The target is a peptidase S24/S26A/S26B/S26C domain-containing protein from Pseudomonadota.

Target sequence: MLNIIKVQGNSMLPELTHGDFVVVSKLYRTLNVGDMVVAEHSTYACIIKRITQISKVKGLLLSGDNKSSISSHQIGWVSKDDIWGKVRLKVKS

Starting nanobody, numbered sequentially along the chain: QVQLVESGGGLVQPRGSLRLSCAASGFTSNILAMSWYRQAPGKEREMVSTIRRDSGSTNYSDSVKGRFTISRDNAKNTVYLHMNSLKPEDTAVYYCNAMGFVGGPWGQGTQVTVSS

A model of the two together, with the target as the first chain:
Amino acid sequence: MLNIIKVQGNSMLPELTHGDFVVVSKLYRTLNVGDMVVAEHSTYACIIKRITQISKVKGLLLSGDNKSSISSHQIGWVSKDDIWGKVRLKVKS
Amino acid sequence: QVQLVESGGGLVQPRGSLRLSCAASGFTSNILAMSWYRQAPGKEREMVSTIRRDSGSTNYSDSVKGRFTISRDNAKNTVYLHMNSLKPEDTAVYYCNAMGFVGGPWGQGTQVTVSS
């Protein structure tokens, strides 16, 4: 199952820029630290971030690659159920 | 790109009902789901409900389960939020959001006020 998500904003610079697209897949056995994921956040709606910590109890801690992006503290812990997919391919615009 | 327009807000008595609508136009083929969020004064915006475009699967925050129902009309690119048993704590600006685009788009919002 593949979905296409449009990248908006600069939180994943330099790898992804505003206007790029990513292909995401829900077909994975595990999520790992360092994976780039798309999630539906309870406050920020659609976000694309990198997993920085995994807790069996609390879920996933996410961060942007750009230092100016919102912090993991502001994002909070994200449930694995809110992950729309793991980024598999980037499409530069 | 994609524009979202919310409507249907208003002033209602406690235990009353309202129906909100969100119409999407523009590049709608990339929409994967549509969601309602709300923001009360002094609070962060919070998710209320979402409906997936392909499956019709729905999700609700715990605060609205059993009282609110999200539904869709894919031919019109419109989603509805049927709000029943309204409480003063439901008072907020309600925003529509389309999943498939990082961050947004967002509609302009529609005010729902439940008198105390």

All structures and binding effects described here were predicted by computer, not measured in a laboratory.

The first candidate, S35T/G104H, had much weaker predicted binding than the starting design. Framework-adjacent position 35, at the end of CDR1, kept its hydrogen bond to target Glu40 as threonine. In CDR3, Gly104 had only grazed target Gln8, and histidine found no lasting partner. The binder's Gly103 lost its backbone pairing with target Cys46, and its Tyr37 no longer packed against target Thr43, which suggests that the pair of mutations disturbed the fit nearby. The starting design was kept.

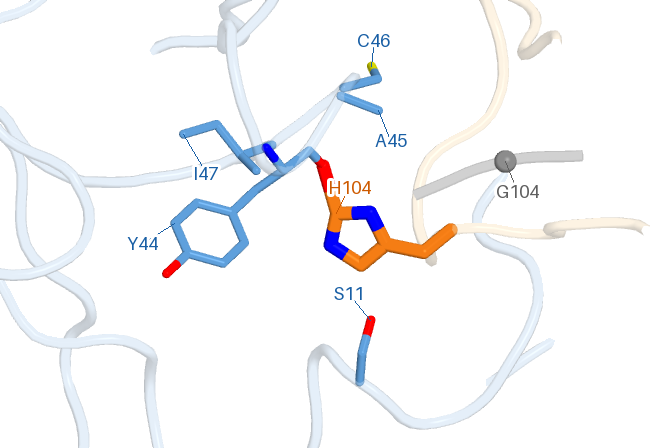
Close-up of G104H with the old side chain in gray, the new one in orange, and target Ser11, Tyr44, Ala45, Cys46 and Ile47 in blue. Only one of the repeated predictions is pictured each time, with dashes for its possible hydrogen bonds; the text counts only contacts that most of the models share.

N30E/L32F, both in CDR1, also ranked far below the starting design. Asn30 had lightly touched target Ile4 and Lys6, while Leu32 had packed against target Asn3 and Trp84. No reliable binding pose emerged, so the new contacts were unknown. A rigid phenyl ring may have fitted poorly where leucine sat, but the added charge could also have been responsible.

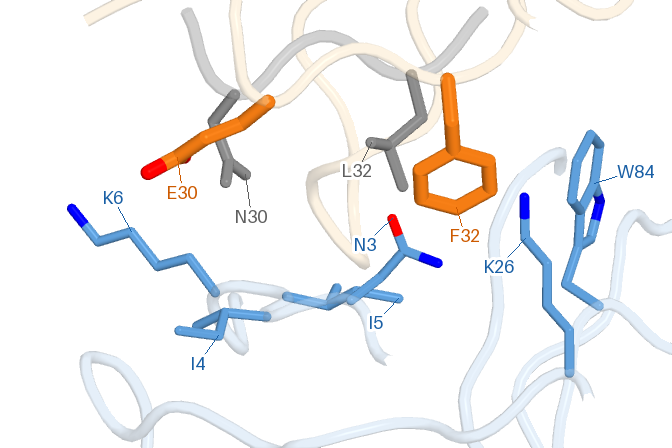
Close-up of L32F and N30E with target Asn3, Ile4, Ile5, Lys6, Lys26 and Trp84.

S35A/G100D was expected to reduce affinity sharply. Alanine removed the hydroxyl that had bonded to target Glu40. Aspartate replaced a CDR3 glycine whose backbone paired with target Lys6, adding bulk and charge where there had been no side chain. The complex could not be modelled with confidence, and the two effects could not be separated.

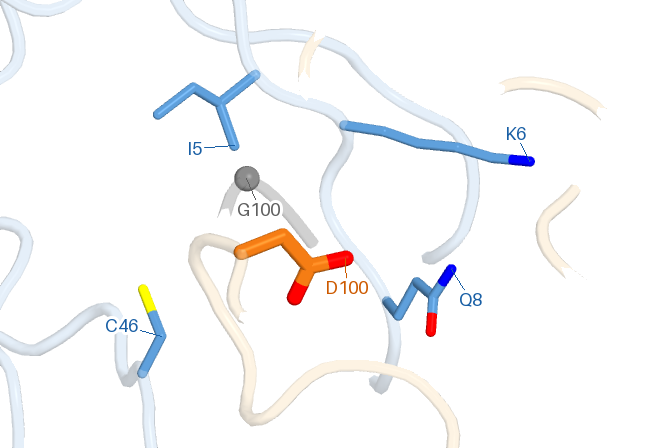
Close-up of G100D with target Ile5, Lys6, Gln8 and Cys46.

A33G/V102I/P105I ranked higher than the starting design and became the best design so far. In CDR3, Val102 had packed against target Val7, Gln8 and Ile48. Ile102 packed against target Ile5, Val7, Val38 and Ile48, all hydrophobic strand residues, and paired its backbone with both Lys6 and Gln8. Its extra carbon plausibly filled this greasy site better, although no candidate tested it alone. Ile105 brushed target Gln8, where proline had made no steady contact.

In CDR1, Gly33 gave up alanine's packing on target Trp84, while Leu32 gained contact with target Ile5. The binder's Ser35 and Thr50 both lost their hydrogen bonds to target Glu40, and its Arg52 lay close to the like-charged target Lys26. The design improved despite these apparent costs.

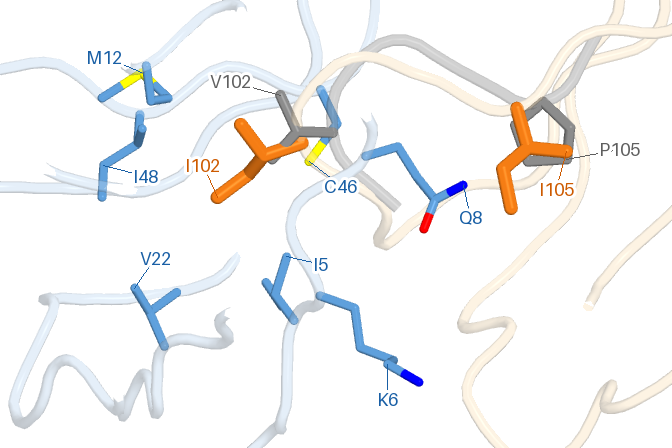
Close-up of V102I and P105I with target Ile5, Lys6, Gln8, Met12, Val22, Cys46 and Ile48.

Adding R52W/D54A/F101H to that design made predicted binding much weaker. In CDR2, Arg52 had packed on target Trp84 and hydrogen-bonded to the backbone of target Asp81, while Asp54 had hardly touched target Met1. Phe101 in CDR3 had rested against target Lys6 and Gln8. With no dependable pose the cause stayed open, but removing the charge near target Lys26 was not enough to make this combination work.

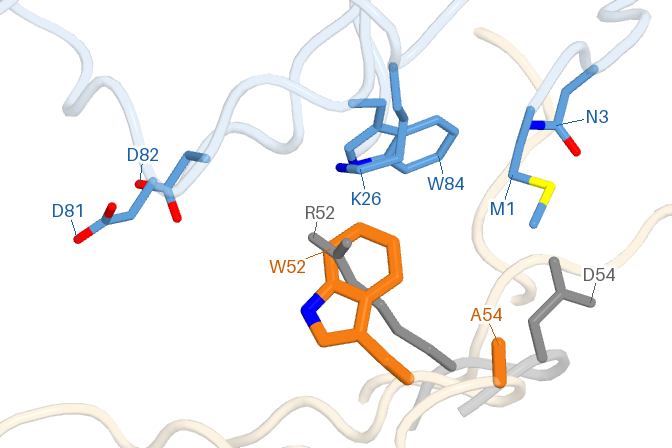
Close-up of R52W and D54A with target Met1, Asn3, Lys26, Asp81, Asp82 and Trp84.

L32N/M99H/I105T ranked far lower than the best design so far, with no settled placement on the target. Leu32 had packed against target Asn3, Ile5 and Trp84, Met99 in CDR3 against target Glu40 and Trp84, and Ile105 only faintly against target Gln8. Each mutation made a nonpolar side chain more polar, so poorer hydrophobic cover of Trp84 was a reasonable suspect.

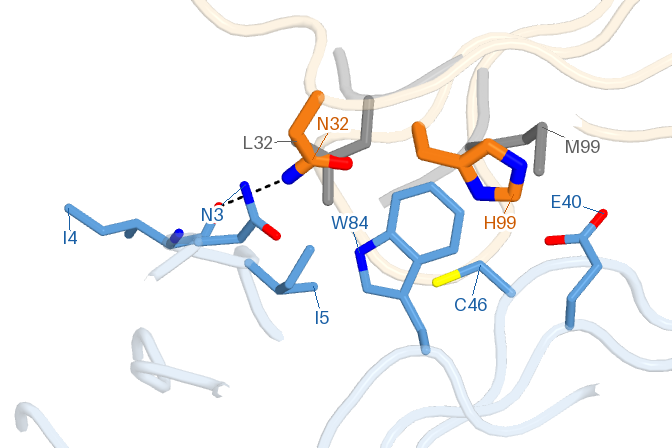
Close-up of L32N and M99H with target Asn3, Ile4, Ile5, Glu40, Cys46 and Trp84.

For R52K/G100S/I102T, the prediction was a large loss of affinity. Lysine kept the charge at position 52 but lacked the flat guanidinium group that suits packing on an aromatic residue such as target Trp84. Serine added a side chain where Gly100 had skimmed target Ile5, Lys6, Glu40 and Cys46. Threonine put a hydroxyl at the position that had filled the hydrophobic site. Any of these could have mattered, and the pose was too uncertain to tell.

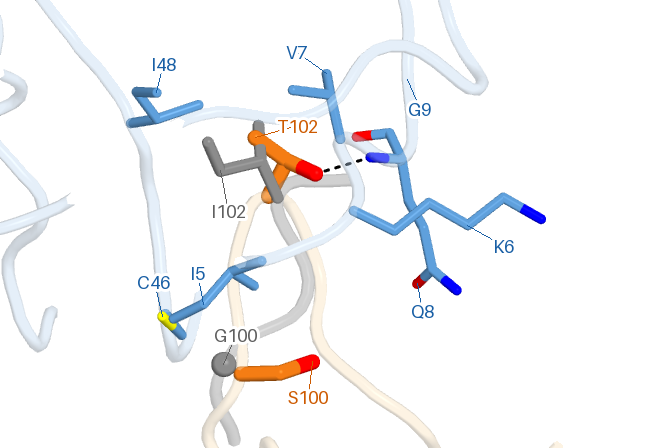
Close-up of I102T and G100S with target Ile5, Lys6, Val7, Gln8, Gly9, Cys46 and Ile48.

F101T/I102W likewise fell far down the ranking and gave no trustworthy complex. Threonine removed the ring that had lain against target Lys6 and Gln8. Tryptophan is hydrophobic but much larger than isoleucine, and may not have fitted among target Ile5, Val7, Val38 and Ile48 while the backbone stayed paired.

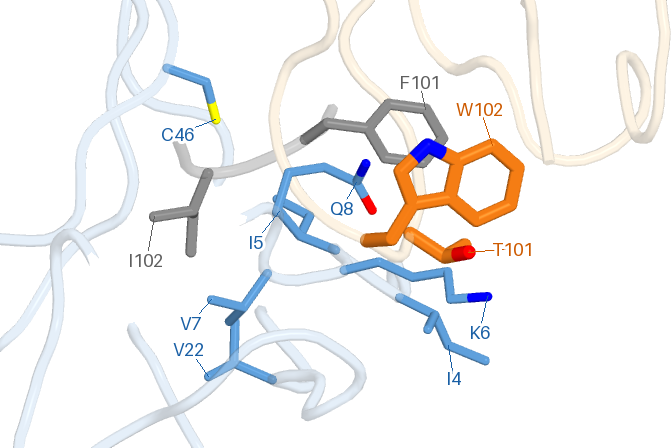
Close-up of I102W and F101T, laid onto the earlier design's pose, with target Ile4, Ile5, Lys6, Val7, Gln8, Val22 and Cys46.

Predicted binding was much weaker with G100R/F101L. Arginine placed a long, charged side chain where glycine had lain close to the target's strands, and leucine replaced the flat ring against target Lys6 and Gln8. Crowding at position 100 was one possible cause, though no convincing pose was available to show it.

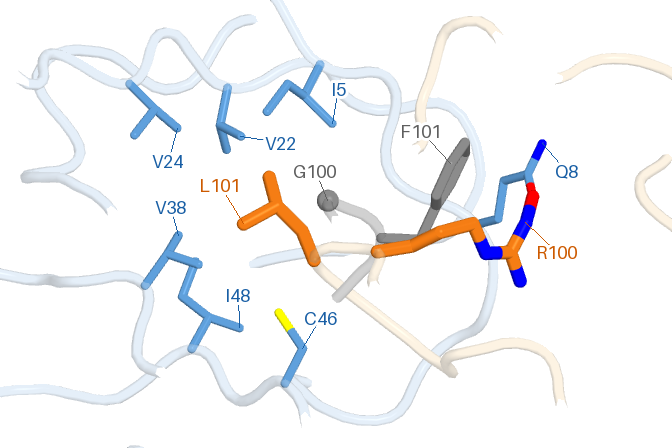
Close-up of F101L and G100R with target Ile5, Gln8, Val22, Val24, Val38, Cys46 and Ile48.

L32Q/F101L/G104R was also expected to reduce affinity greatly, and its binding mode was unresolved. It again removed the ring at position 101, made the leucine against target Ile5 and Trp84 polar, and added a large side chain to the glycine near target Gln8. Leu101 had now appeared in successive low-ranking candidates, but never by itself.

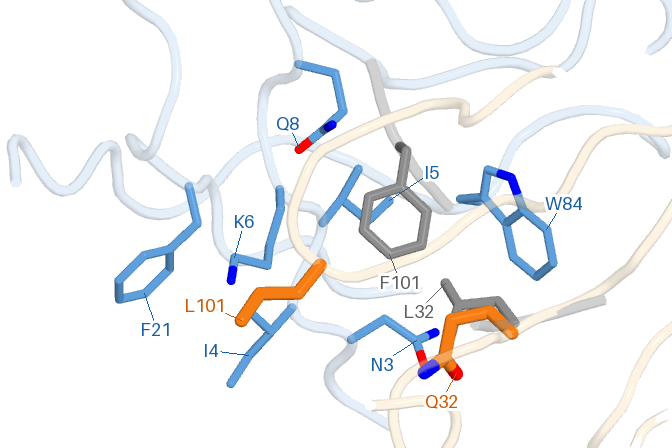
Close-up of F101L and L32Q, laid onto the earlier design's pose, with target Asn3, Ile4, Ile5, Lys6, Gln8, Phe21 and Trp84.

L32I/G100S ranked far lower, modest as both mutations were. Isoleucine matches leucine in size but branches closer to the backbone, which might have altered packing on target Asn3, Ile5 and Trp84. Serine adds little bulk, yet restricts the backbone more than glycine does. No firm pose was found, but the result suggested that at least one of these positions had little tolerance for change.

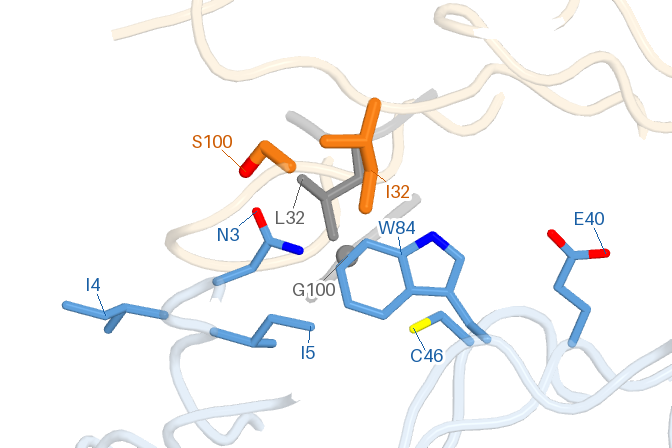
Close-up of L32I and G100S with target Asn3, Ile4, Ile5, Glu40, Cys46 and Trp84.

The CDR3 mutations N97F/F101Y/G104S made predicted binding far weaker. Asn97 had been in slight contact with target Glu40 and Ala45, and Gly104 with target Gln8, so both mutations enlarged residues at the margin of the interface. Tyrosine preserved the ring that had packed on target Lys6 and Gln8. The model could not place this candidate reliably, leaving the cause unclear.

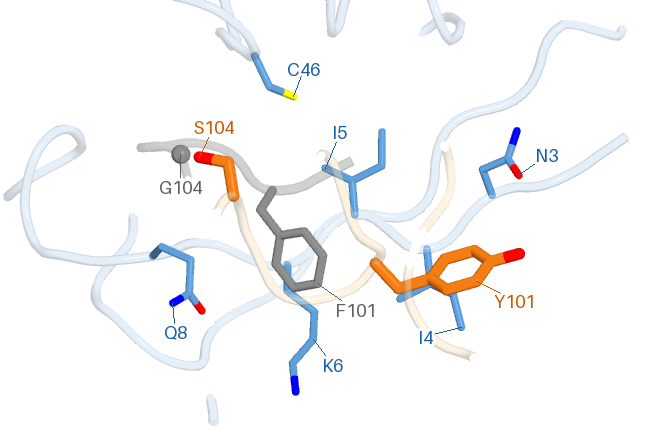
Close-up of F101Y and G104S, laid onto the earlier design's pose, with target Asn3, Ile4, Ile5, Lys6, Gln8 and Cys46.

N30F/F101Y was expected to enhance affinity and became the best design so far, carrying forward A33G/V102I/P105I. Asn30 had only grazed target Lys6, whereas Phe30 packed against both Ile4 and Lys6. A phenyl ring suits isoleucine and the hydrocarbon stem of lysine. Tyr101 kept phenylalanine's contacts with target Lys6 and Gln8, while Leu32 lost its contact with target Ile5. The new packing at position 30 was the likelier source of the gain, but was not isolated. Tyr101 was evidently tolerated here, shifting suspicion for the previous candidate toward N97F or G104S.

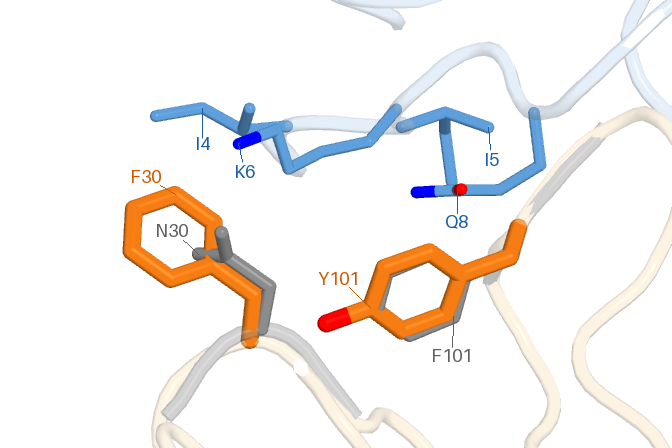
Close-up of F101Y and N30F with target Ile4, Ile5, Lys6 and Gln8.

F30Y/R52Y/I102Y ranked far below this new design and yielded no credible pose. It added a hydroxyl to the ring on target Ile4 and Lys6, and removed the arginine that bonded to the backbone of target Asp81. It also put a large aromatic at the position packed against target Ile5, Val7 and Ile48, where it may have been too bulky.

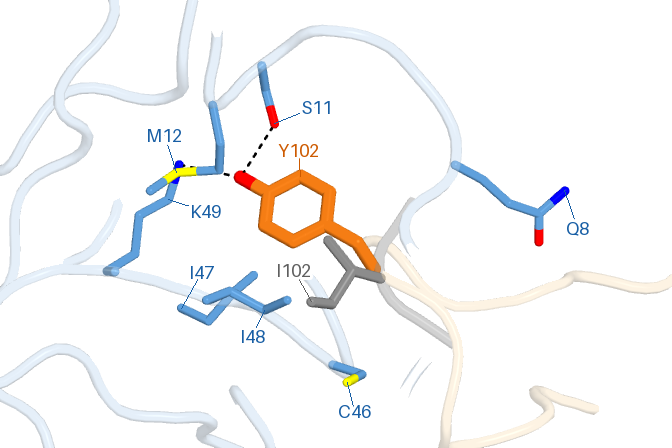
Close-up of I102Y with target Gln8, Ser11, Met12, Cys46, Ile47, Ile48 and Lys49.

L32M/G100E gave much weaker predicted binding. Met32 kept leucine's contacts with target Asn3 and Trp84 and added Ile5. In the best design so far, the backbone of Gly100 had hydrogen-bonded to target Lys6 and Glu40, but Glu100 lost both bonds and only brushed target Ile5 and Lys6. Phe30 no longer packed on target Ile4 and Lys6, and Ile102 lost target Val7. The binder's Ser35 and Thr50 regained their bonds to target Glu40 without rescuing the candidate. A side chain at position 100 may have disrupted the close fit along the target's strand.

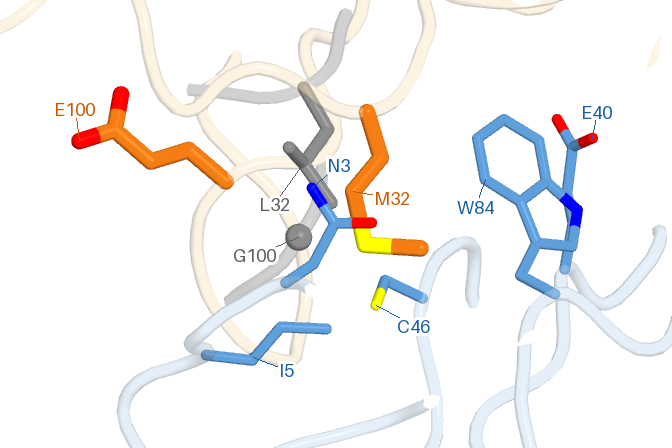
Close-up of L32M and G100E with target Asn3, Ile5, Glu40, Cys46 and Trp84.

I102V/G104S/I105P, which restored the starting residues at positions 102 and 105, ranked much lower. Val102 kept the backbone pairing with target Lys6 and Gln8 and the packing on Ile5 and Ile48, but exchanged Val7 for Met12 and Cys46. Pro105 lost isoleucine's packing on target Gln8. Ser104 gained a backbone bond to that residue, as did the binder's Val2, and its Tyr37 bonded to target Glu40. The contacts did not readily explain so large a drop, but added hydrogen bonds were no guarantee of a higher rank.

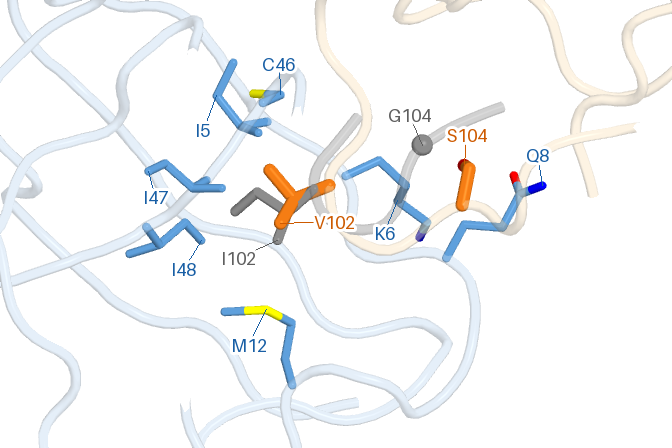
Close-up of I102V and G104S with target Ile5, Lys6, Gln8, Met12, Cys46, Ile47 and Ile48.

A large reduction in affinity was predicted for I102W/I105Q, whose pose remained uncertain. Glutamine replaced the isoleucine packed on target Gln8, and tryptophan again replaced the one against target Ile5, Val7 and Ile48. The same outcome with a different companion mutation strengthened the inference that tryptophan was too large for this site.

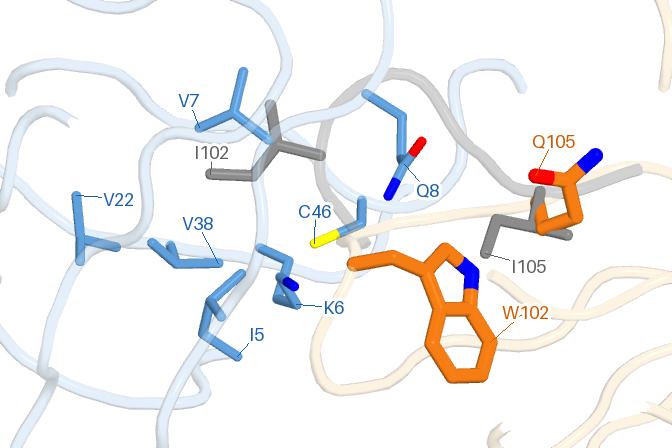
Close-up of I102W and I105Q, laid onto the earlier design's pose, with target Ile5, Lys6, Val7, Gln8, Val22, Val38 and Cys46.

With F30Y/G100K, predicted binding was far weaker. Tyr30 made only slight contact with target Ile4, where phenylalanine had packed against both Ile4 and Lys6. Lys100 kept the backbone pairing with target Lys6 but lost the backbone bond to target Glu40, and Ser35 and Thr50 again bonded to that glutamate. Because Phe30 had also lost its packing in L32M/G100E, the loosening at position 30 could have come from the side chain at 100 as much as from the new hydroxyl.

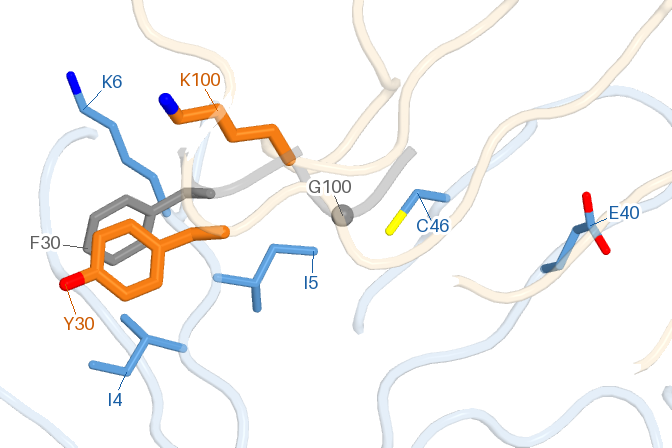
Close-up of G100K and F30Y with target Ile4, Ile5, Lys6, Glu40 and Cys46.

N97R/I102Y/I105L ranked far lower and could not be positioned with any certainty. Arginine replaced an asparagine that scarcely reached target Ala45, and leucine reshaped the side chain on target Gln8. Tyrosine at position 102 fitted the pattern of aromatics faring badly in the hydrophobic site, though the other mutations may have contributed.

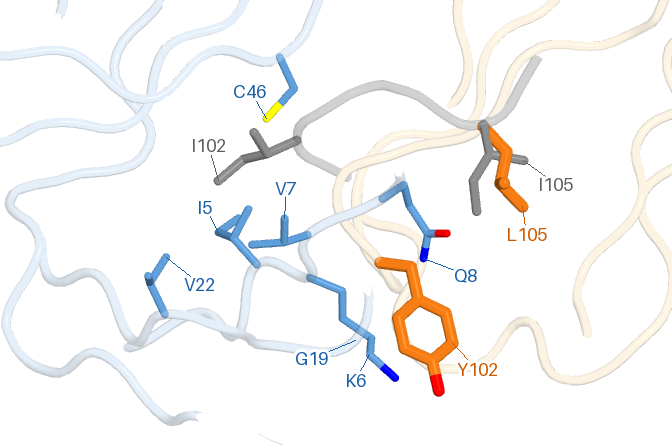
Close-up of I102Y and I105L, laid onto the earlier design's pose, with target Ile5, Lys6, Val7, Gln8, Gly19, Val22 and Cys46.

The best design overall carried N30F/A33G/F101Y/V102I/P105I. It ranked far higher than the starting design, and its interface was predicted with confidence.

Final sequence: QVQLVESGGGLVQPRGSLRLSCAASGFTSFILGMSWYRQAPGKEREMVSTIRRDSGSTNYSDSVKGRFTISRDNAKNTVYLHMNSLKPEDTAVYYCNAMGYIGGIWGQGTQVTVSS

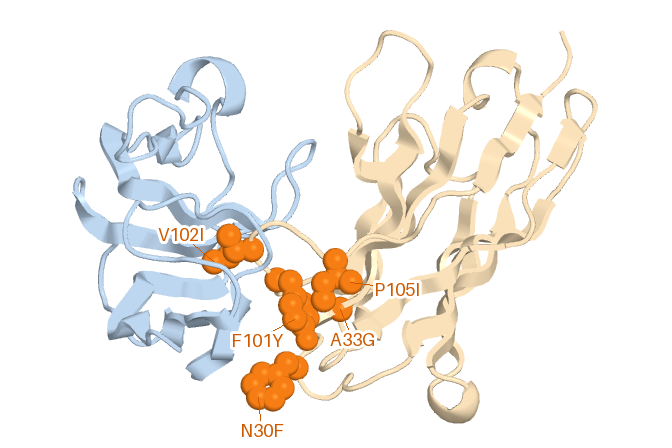
The whole final complex, with the target in pale blue, the binder in pale orange, and side chains that differ from the start as orange spheres.

The predictions favored a CDR3 whose backbone paired with target Lys6 and Gln8. Within it, they favored glycine at position 100, an aromatic ring at 101 against Lys6 and Gln8, and isoleucine at 102 against target Ile5, Val7 and Ile48, with Ile105 also packed on Gln8. Outside CDR3, they favored the nonpolar ring of Phe30 on target Ile4 and Lys6. Target Trp84 was covered by the binder's Leu32, Met99 and Arg52, the last retained despite nearby target Lys26. Framework residues Tyr37, Glu44, Met47 and Trp106 held the target loop from His41 to Ala45 and were never varied.

The predictions disfavored candidates with any of the side chains tried at position 100, whether small, acidic or basic, and those with an aromatic or polar residue at 102. Candidates that replaced Leu32, Arg52, Asn97, Met99 or Gly104, or removed the six-membered ring at 101, also ranked far lower. Every candidate combined mutations, so these preferences were inferences, strongest where the outcome recurred with different partners. Overall, the predictions favored snug nonpolar packing around an undisturbed backbone pairing over additional hydrogen bonds to target Glu40.